Engineer: The target is a CMP/dCMP-type deaminase domain-containing protein: MPNKKNRVSWTEYFMNIAHEVATRSTCSRKAVGAVIAREKTILSTGYNGSIKSADHCDDAGHEMENDHCVRTIHAEANAIVQAARHGIRIENSEIYVTASPCYDCFKMIANSGINKIYFGEFYRDERIIAHAKKLGIQLSDLSK

The starting minibinder is: DDDFSEEVLAAVRAVIRRLDRALEEHRRRYGPDAGERGPDRQLAADLYVGMYALVYYGRDEDAIRALLDRAIELARRGIITEEDLREVRDLVR

Structure prediction before any mutation:
Amino acid sequence: MPNKKNRVSWTEYFMNIAHEVATRSTCSRKAVGAVIAREKTILSTGYNGSIKSADHCDDAGHEMENDHCVRTIHAEANAIVQAARHGIRIENSEIYVTASPCYDCFKMIANSGINKIYFGEFYRDERIIAHAKKLGIQLSDLSK
Amino acid sequence: DDDFSEEVLAAVRAVIRRLDRALEEHRRRYGPDAGERGPDRQLAADLYVGMYALVYYGRDEDAIRALLDRAIELARRGIITEEDLREVRDLVR
Repeated sequence: MPNKKNRVSWTEYFMNIAHEVATRSTCSRKAVGAVIAREKTILSTGYNGSIKSADHCDDAGHEMENDHCVRTIHAEANAIVQAARHGIRIENSEIYVTASPCYDCFKMIANSGINKIYFGEFYRDERIIAHAKKLGIQLSDLSK
Repeated sequence: DDDFSEEVLAAVRAVIRRLDRALEEHRRRYGPDAGERGPDRQLAADLYVGMYALVYYGRDEDAIRALLDRAIELARRGIITEEDLREVRDLVR
């Protein structure tokens, strides 16, 4: 006998998958996951992680761990890079992120042709809001 | 689990190979001329992502310069726009 349940919306479905992707994070402070989808098909996924720099540290925007400068790749950037690695076109797609993108990640998302951004954490950057409006990129807060 | 940085670097190398194939194909079809095809938006995105990853995770000045040379040639051939080239240059500072 089939079990009748409420079906999750597509946006909730992909955000739930982004949360599952986040469980692979190598970042000790915050696990973030991202899913890129188009026409209900997953094109790529990514999670954030720390990359240890042996001899160099840029001060702005980077976090120190275990007394060493550690560079981190954001989940969004990783998902986009993995799509590029496999030659998967992501123009006119949407991205689901369990946090909200920083401005650098937003620029990468915009330059890749992604035109819908769903994020699951309250965050504001007025530069992102203004730039998304100018470019016609949808921003949707799913944190509720 | 500790393969994370190797996956990112492999992705950067794959992007570079794709850019080189695009330049080779364009050069073969049109010779020294830019040709009549419009810009390739996905290739522009791949270039930006590759440079971003290289600057933030590799910081190899020779590799950065080599990728920038590719960006300049892509722009000269009309495969990316001048705006695309400017954005890539801004990453390097």

Where do they meet?

Analyst: Binder helices 1 and 2 cover target Ile51, Ile73, Val81 and Met108, with target Arg71, Arg85 and Arg89 alongside. All structures and outcomes here are computed, with no experimental confirmation.

Engineer: The start is our reference until something beats it. In round 1, what does Arg18Pro + Tyr48Trp do to the interaction?

Analyst: It loosens the predicted interaction. Binder Arg18 hydrogen-bonds to target Ala84's backbone, and Tyr48 rests on target Met108. Proline may disrupt helix 1, but the variant has no reliable pose to check.

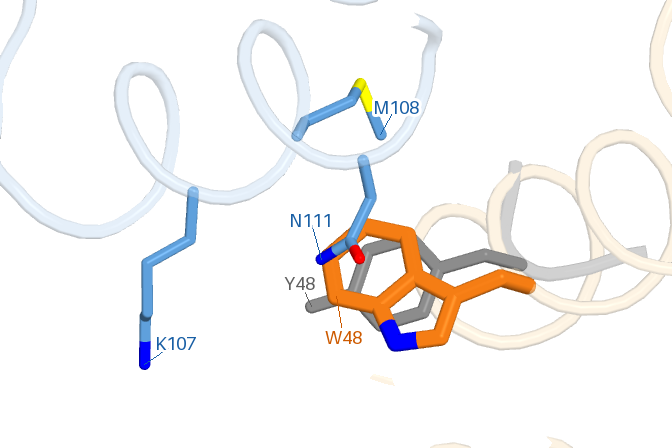
Tyr48Trp by target Met108 and Asn111, with the old side chain gray, the new orange and target residues blue. Dashes in these pictures mark polar contacts in a single prediction; only those that persist from model to model count as bonds in the text.

Engineer: Does Ala11Leu + Arg59Ala make the binder stickier?

Analyst: No, far less sticky in the prediction. Binder Ala11 sits against target Val81 and Arg85, where leucine may not fit. The variant's placement is uncertain, and losing loop residue Arg59 could also matter.

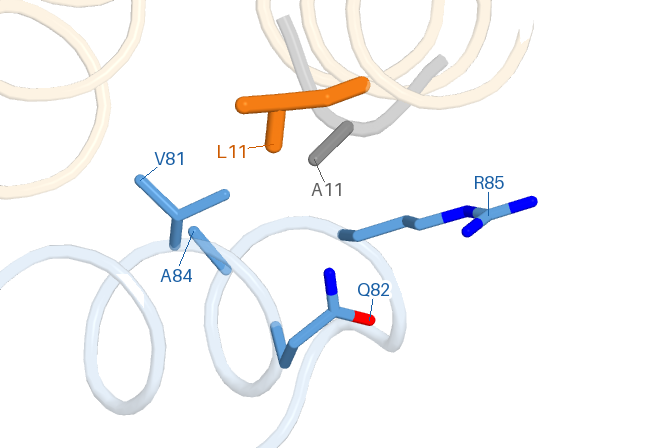
Ala11Leu by target Val81 and Arg85.

Engineer: With Asp40Ala + Arg41Gln + Gln42Met, would binding suffer?

Analyst: Yes, predicted binding suffers badly. Of these binder residues, only Gln42 has steady contacts, meeting target Arg89 and hydrogen-bonding to Ile90's backbone. Methionine would probably forfeit that bond, though no dependable pose emerges.

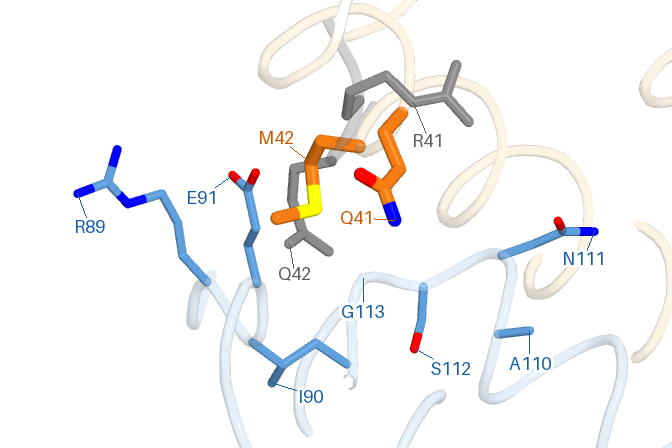
Gln42Met and Arg41Gln by target Arg89, Ile90 and Ser112.

Engineer: Does Ala14Tyr + Gln42Asp give better affinity than the reference?

Analyst: No, poorer predicted affinity, with no clear pose. Tyrosine may crowd target Arg85, which binder Ala14 touches, and the shorter aspartate may miss target Ile90.

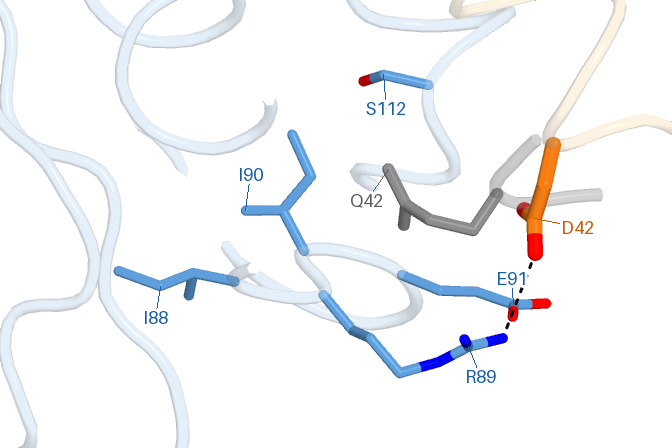
Gln42Asp by target Arg89, Ile90 and Glu91.

Engineer: Quick question: does Asp1Pro + Ala14Ile + Arg41Ser bind better?

Analyst: No, it is predicted to bind far worse. Binder Asp1 and Arg41 have little contact to lose, so extra bulk against target Arg85 is a suspect, but the variant cannot be placed reliably.

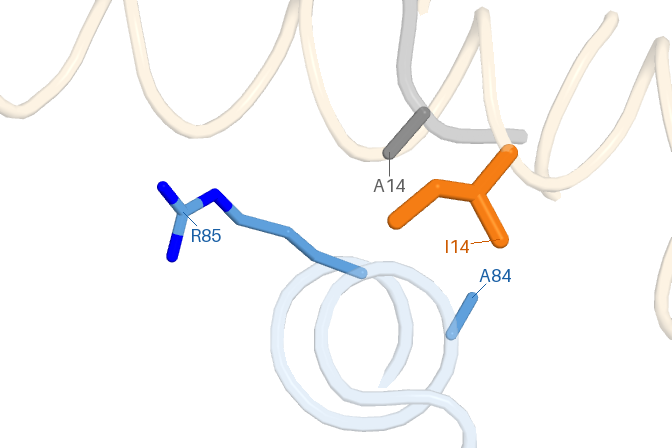
Ala14Ile by target Ala84 and Arg85.

Engineer: Does Ser5Ile + Gln42Trp + Tyr56Trp impair binding?

Analyst: No, it improves predicted binding and becomes the reference. The binder shifts: Trp42 lies against target Arg89 and hydrogen-bonds to Glu91, while binder Glu7 gains target Gln82 and Arg85. However, position 5 loses target Ile51, and Trp56 only grazes target Arg71, Tyr56's hydrogen-bond partner. No single substitution can take the credit.

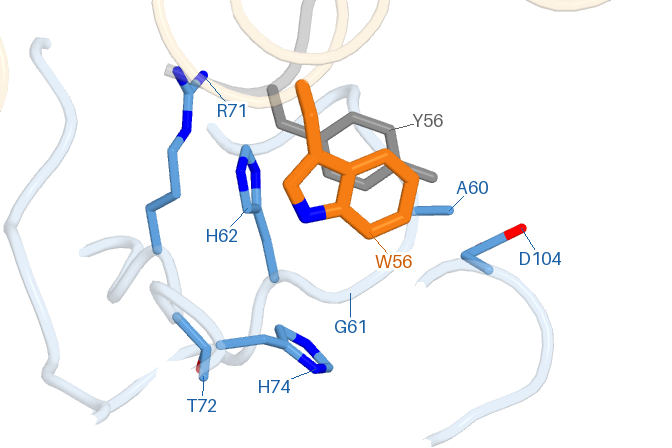
Tyr56Trp by target His62 and Arg71.

Engineer: In round 7, what does Trp42Gln + Ile72Arg do to the interaction?

Analyst: It tightens the modelled interaction, and both carry forward. Restored Gln42 keeps target Arg89, while binder position 72, in helix 3, has no stable contact before or after. The pose shifts again, settling binder Phe4 against target Thr26, Tyr47 and Asn48, so the benefit may be indirect.

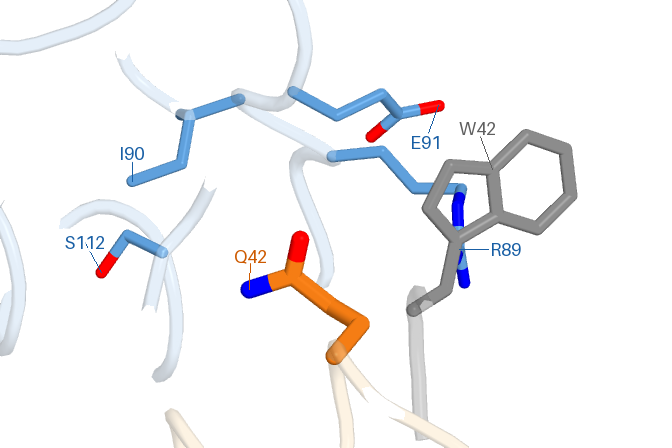
Trp42Gln by target Arg89 and Glu91.

Engineer: Does Phe4Glu + Ala45Glu + Glu87Asp make it stickier?

Analyst: No, it is predicted to be far less sticky, with no trustworthy pose. Charges replace Phe4's ring against target Tyr47 and Ile73, and Ala45's methyl against target Ser112. Burying them could be costly, and shortening binder Glu87 may break its salt bridge to target Lys107.

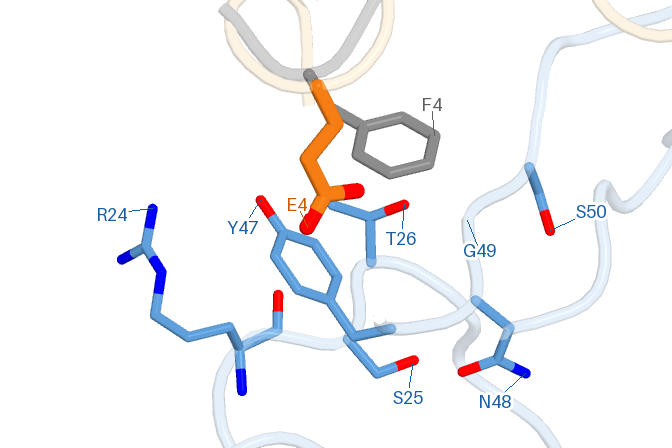
Phe4Glu, laid onto the earlier pose, by target Thr26, Tyr47 and Asn48.

Engineer: Would binding suffer with Ile5Ala + Tyr52Thr + Arg59Ser?

Analyst: Yes, severely, the prediction says. In the reference, binder Ile5 and Arg59 both meet target Ile51, and Arg59 hydrogen-bonds to target Lys52's backbone. Those contacts fade. Thr52 keeps target Met108 but loses Ile73 and Ala77. The smaller side chains seem to leave hydrophobic surface uncovered.

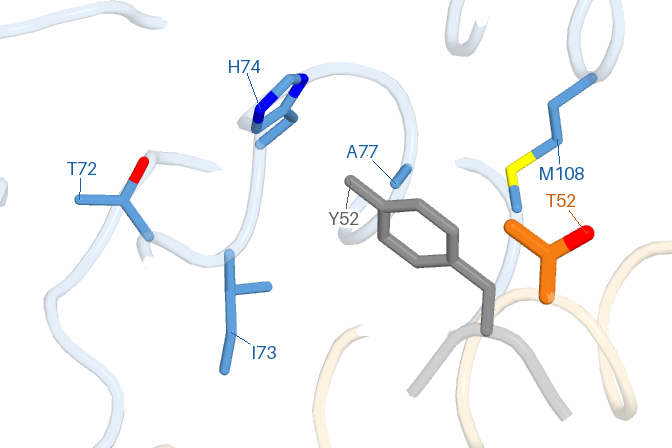
Tyr52Thr by target Ile73, Ala77 and Met108.

Engineer: Does Asp1His + Glu87Tyr beat the reference on affinity?

Analyst: No, computed affinity is far poorer. In helix 4, Tyr87 merely brushes target Asn111, and the salt bridge to target Lys107 disappears. That is the likelier cause, since binder Asp1 has little contact to give up.

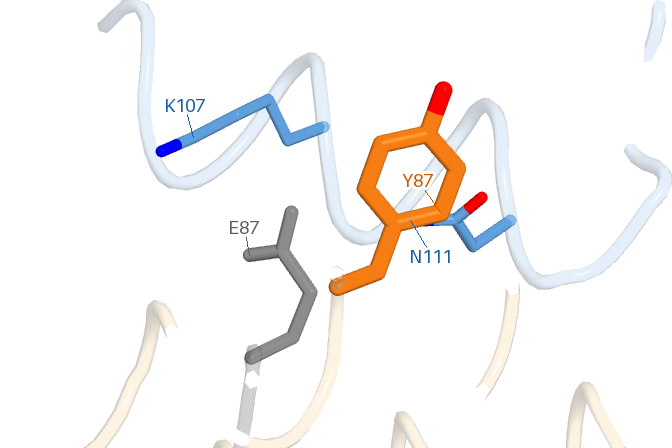
Glu87Tyr by target Lys107 and Asn111.

Engineer: Does Ala14Ile + Arg59His bind better?

Analyst: No, predicted binding is far worse. Ile14 still meets target Arg85, but His59 loses target Ile51 and Lys52, only skimming Arg71. Histidine may lack arginine's reach, though bulk at binder position 14 could contribute.

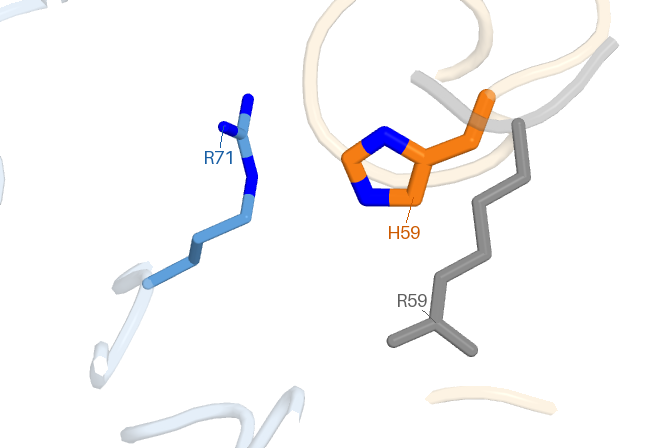
Arg59His by target Arg71, with the old binder laid onto the new pose.

Engineer: Does Glu7Asp + Ala11Val impair binding?

Analyst: Yes, modelled binding is greatly impaired. Position 7 loses its backbone hydrogen bond to target Gln82. Val11 retains target Val81 and Arg85, but the binder moves and its Phe4 leaves target Thr26, Tyr47 and Asn48. Branched valine may displace helix 1.

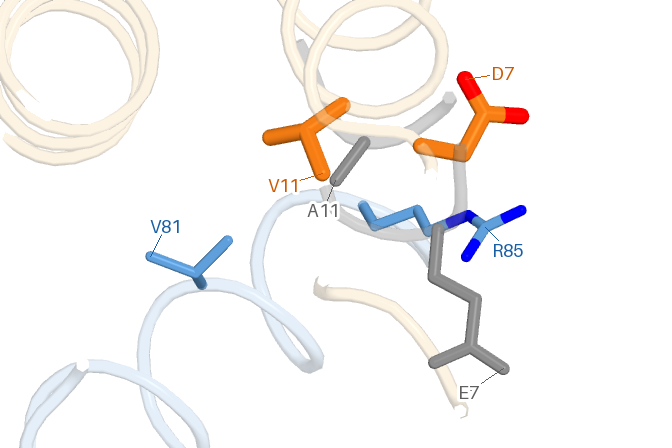
Ala11Val and Glu7Asp by target Val81 and Arg85, with the old binder laid onto the new pose.

Engineer: In round 13, what does Asp46Arg + Val49Leu + Arg59Met do to the interaction?

Analyst: It sharply loosens the predicted interaction, leaving the pose unresolved. Binder Asp46 touches target Ala84, and Val49 nestles among target Ile80, Val81 and Met108. Larger residues may crowd there, while methionine lacks Arg59's hydrogen-bond donors.

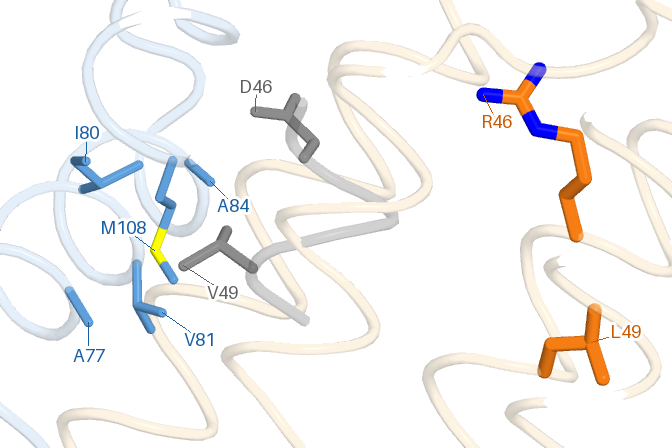
Val49Leu and Asp46Arg, laid onto the earlier pose, by target Ile80, Val81 and Ala84.

Engineer: Does Arg18Ser + Trp56Asn make it stickier?

Analyst: No, far less sticky, as modelled. The reference's Trp56 spans target Ile51, Arg71, Thr72 and Ile73, whereas Asn56 offers only a hydrogen bond to Arg71. Ser18 also loses target Ala84. A small polar contact apparently cannot cover these losses.

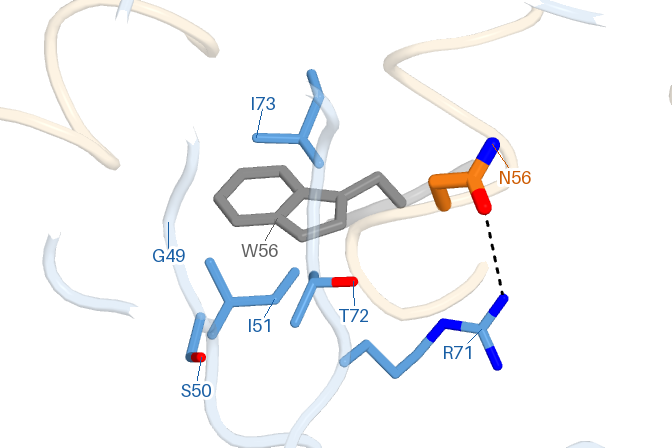
Trp56Asn by target Ile51, Arg71 and Ile73.

Engineer: Would binding suffer with Tyr48Phe + Arg59Val?

Analyst: Yes, it is expected to suffer heavily. Phe48 keeps target Met108, but Val59 loses target Ile51 and Lys52. That points toward the arginine, without clearing the missing tyrosine hydroxyl.

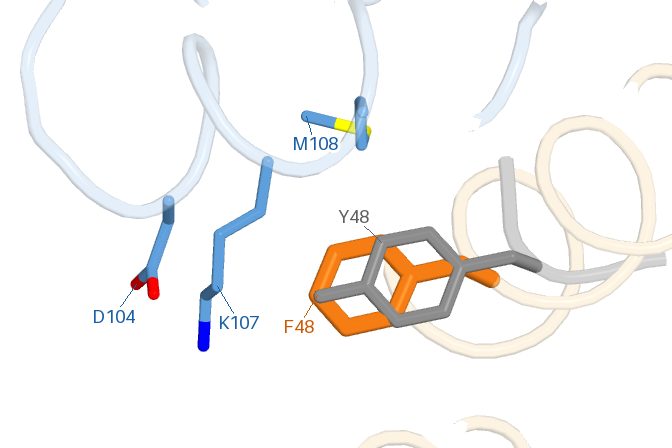
Tyr48Phe by target Asp104, Lys107 and Met108.

Engineer: Does Ile5Ser + Trp56Tyr give better affinity than the reference?

Analyst: No, far poorer predicted affinity. Both are reversions: Ser5 only skims target Ile51, and Tyr56 keeps just target Arg71, without the hydrogen bonds. The larger pair seems to cover this patch better.

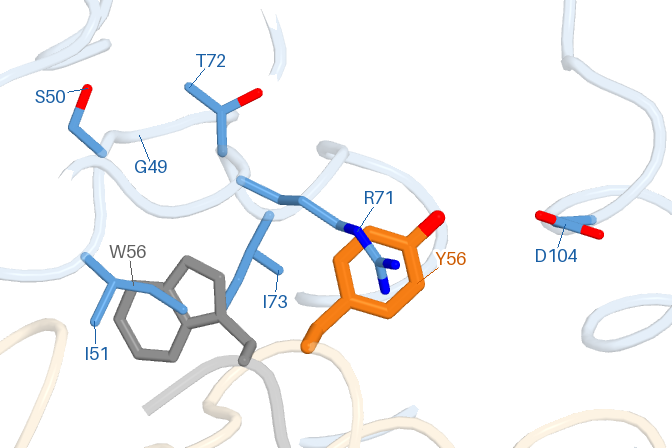
Trp56Tyr by target Ile51, Arg71 and Ile73.

Engineer: Does Val8Ile + Val49Thr bind better?

Analyst: Yes, predicted binding goes up, making this the reference. Ile8 rests against target Ile73 and Val81, which valine hardly reaches. Thr49, about valine's size, keeps target Ile80, Val81 and Met108 and adds Ala84. A closer fit plausibly explains the pair's gain.

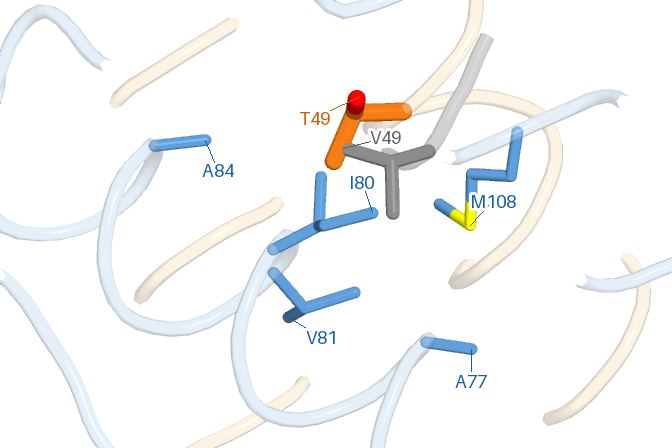
Val49Thr by target Ile80, Val81, Ala84 and Met108.

Engineer: Does Glu7Asp + Ala10Glu impair binding?

Analyst: No, predicted binding is about unchanged, and the reference stays. Asp7 turns a glancing contact with target Arg85 into a salt bridge, and Glu10 touches that arginine as alanine does. The cost of shedding water may offset the attraction. This tolerance also makes Ala11Val the likelier culprit in round 12.

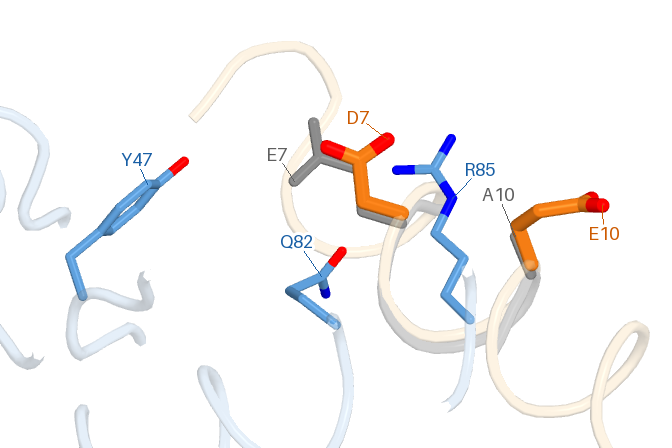
Glu7Asp and Ala10Glu by target Tyr47, Gln82 and Arg85.

Engineer: What does Ala14Asp + Tyr52Phe do to the interaction?

Analyst: It greatly loosens the computed interaction. Asp14 gains a salt bridge to target Arg85, but Phe52 trades target Ile73 and Ala77 for Asp104, and binder Ile8 and Ala11 leave target Val81. Lost packing may outweigh the charge pair.

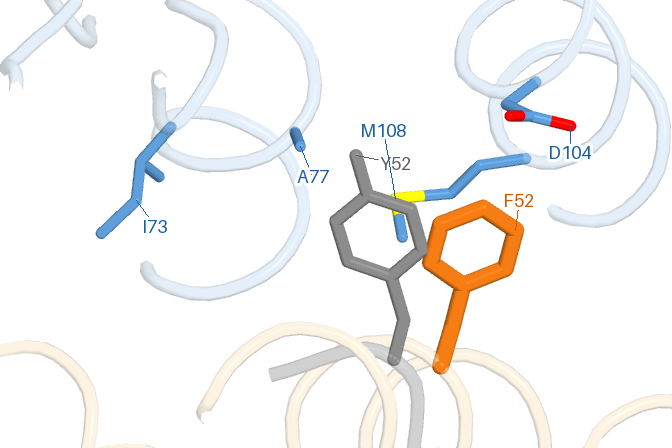
Tyr52Phe by target Ile73, Ala77, Asp104 and Met108.

Engineer: Which design is best overall?

Analyst: Round 17's, with a confidently modelled interface and far better predicted binding than the start. It carries Ser5Ile + Val8Ile + Val49Thr + Tyr56Trp + Ile72Arg: DDDFIEEILAAVRAVIRRLDRALEEHRRRYGPDAGERGPDRQLAADLYTGMYALVWYGRDEDAIRALLDRARELARRGIITEEDLREVRDLVR

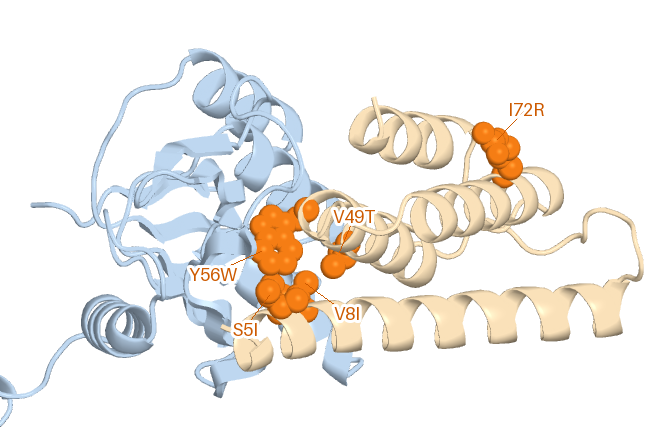
The final complex, target pale blue and binder pale orange, with side chains that differ from the start as orange spheres.

Engineer: What does this target want from a binder?

Analyst: The predictions favor hydrophobic cover over target Ile51, Ile73, Val81 and Met108, supplied by the binder's aromatic Phe4, Tyr48, Tyr52 and Trp56 and isoleucines at 5 and 8. They favor compact residues where the helices approach closely: alanine at 11 and 14, threonine at 49. Long polar side chains complete the interface, with binder Arg18 and Arg59 reaching the target backbone, and probably Glu87 near target Lys107.

Since the substitutions come in groups, each preference is an inference. The predictions argue against enlarging the compact positions, shrinking the aromatics, replacing Arg59, or gaining a salt bridge to target Arg85 at the expense of packing.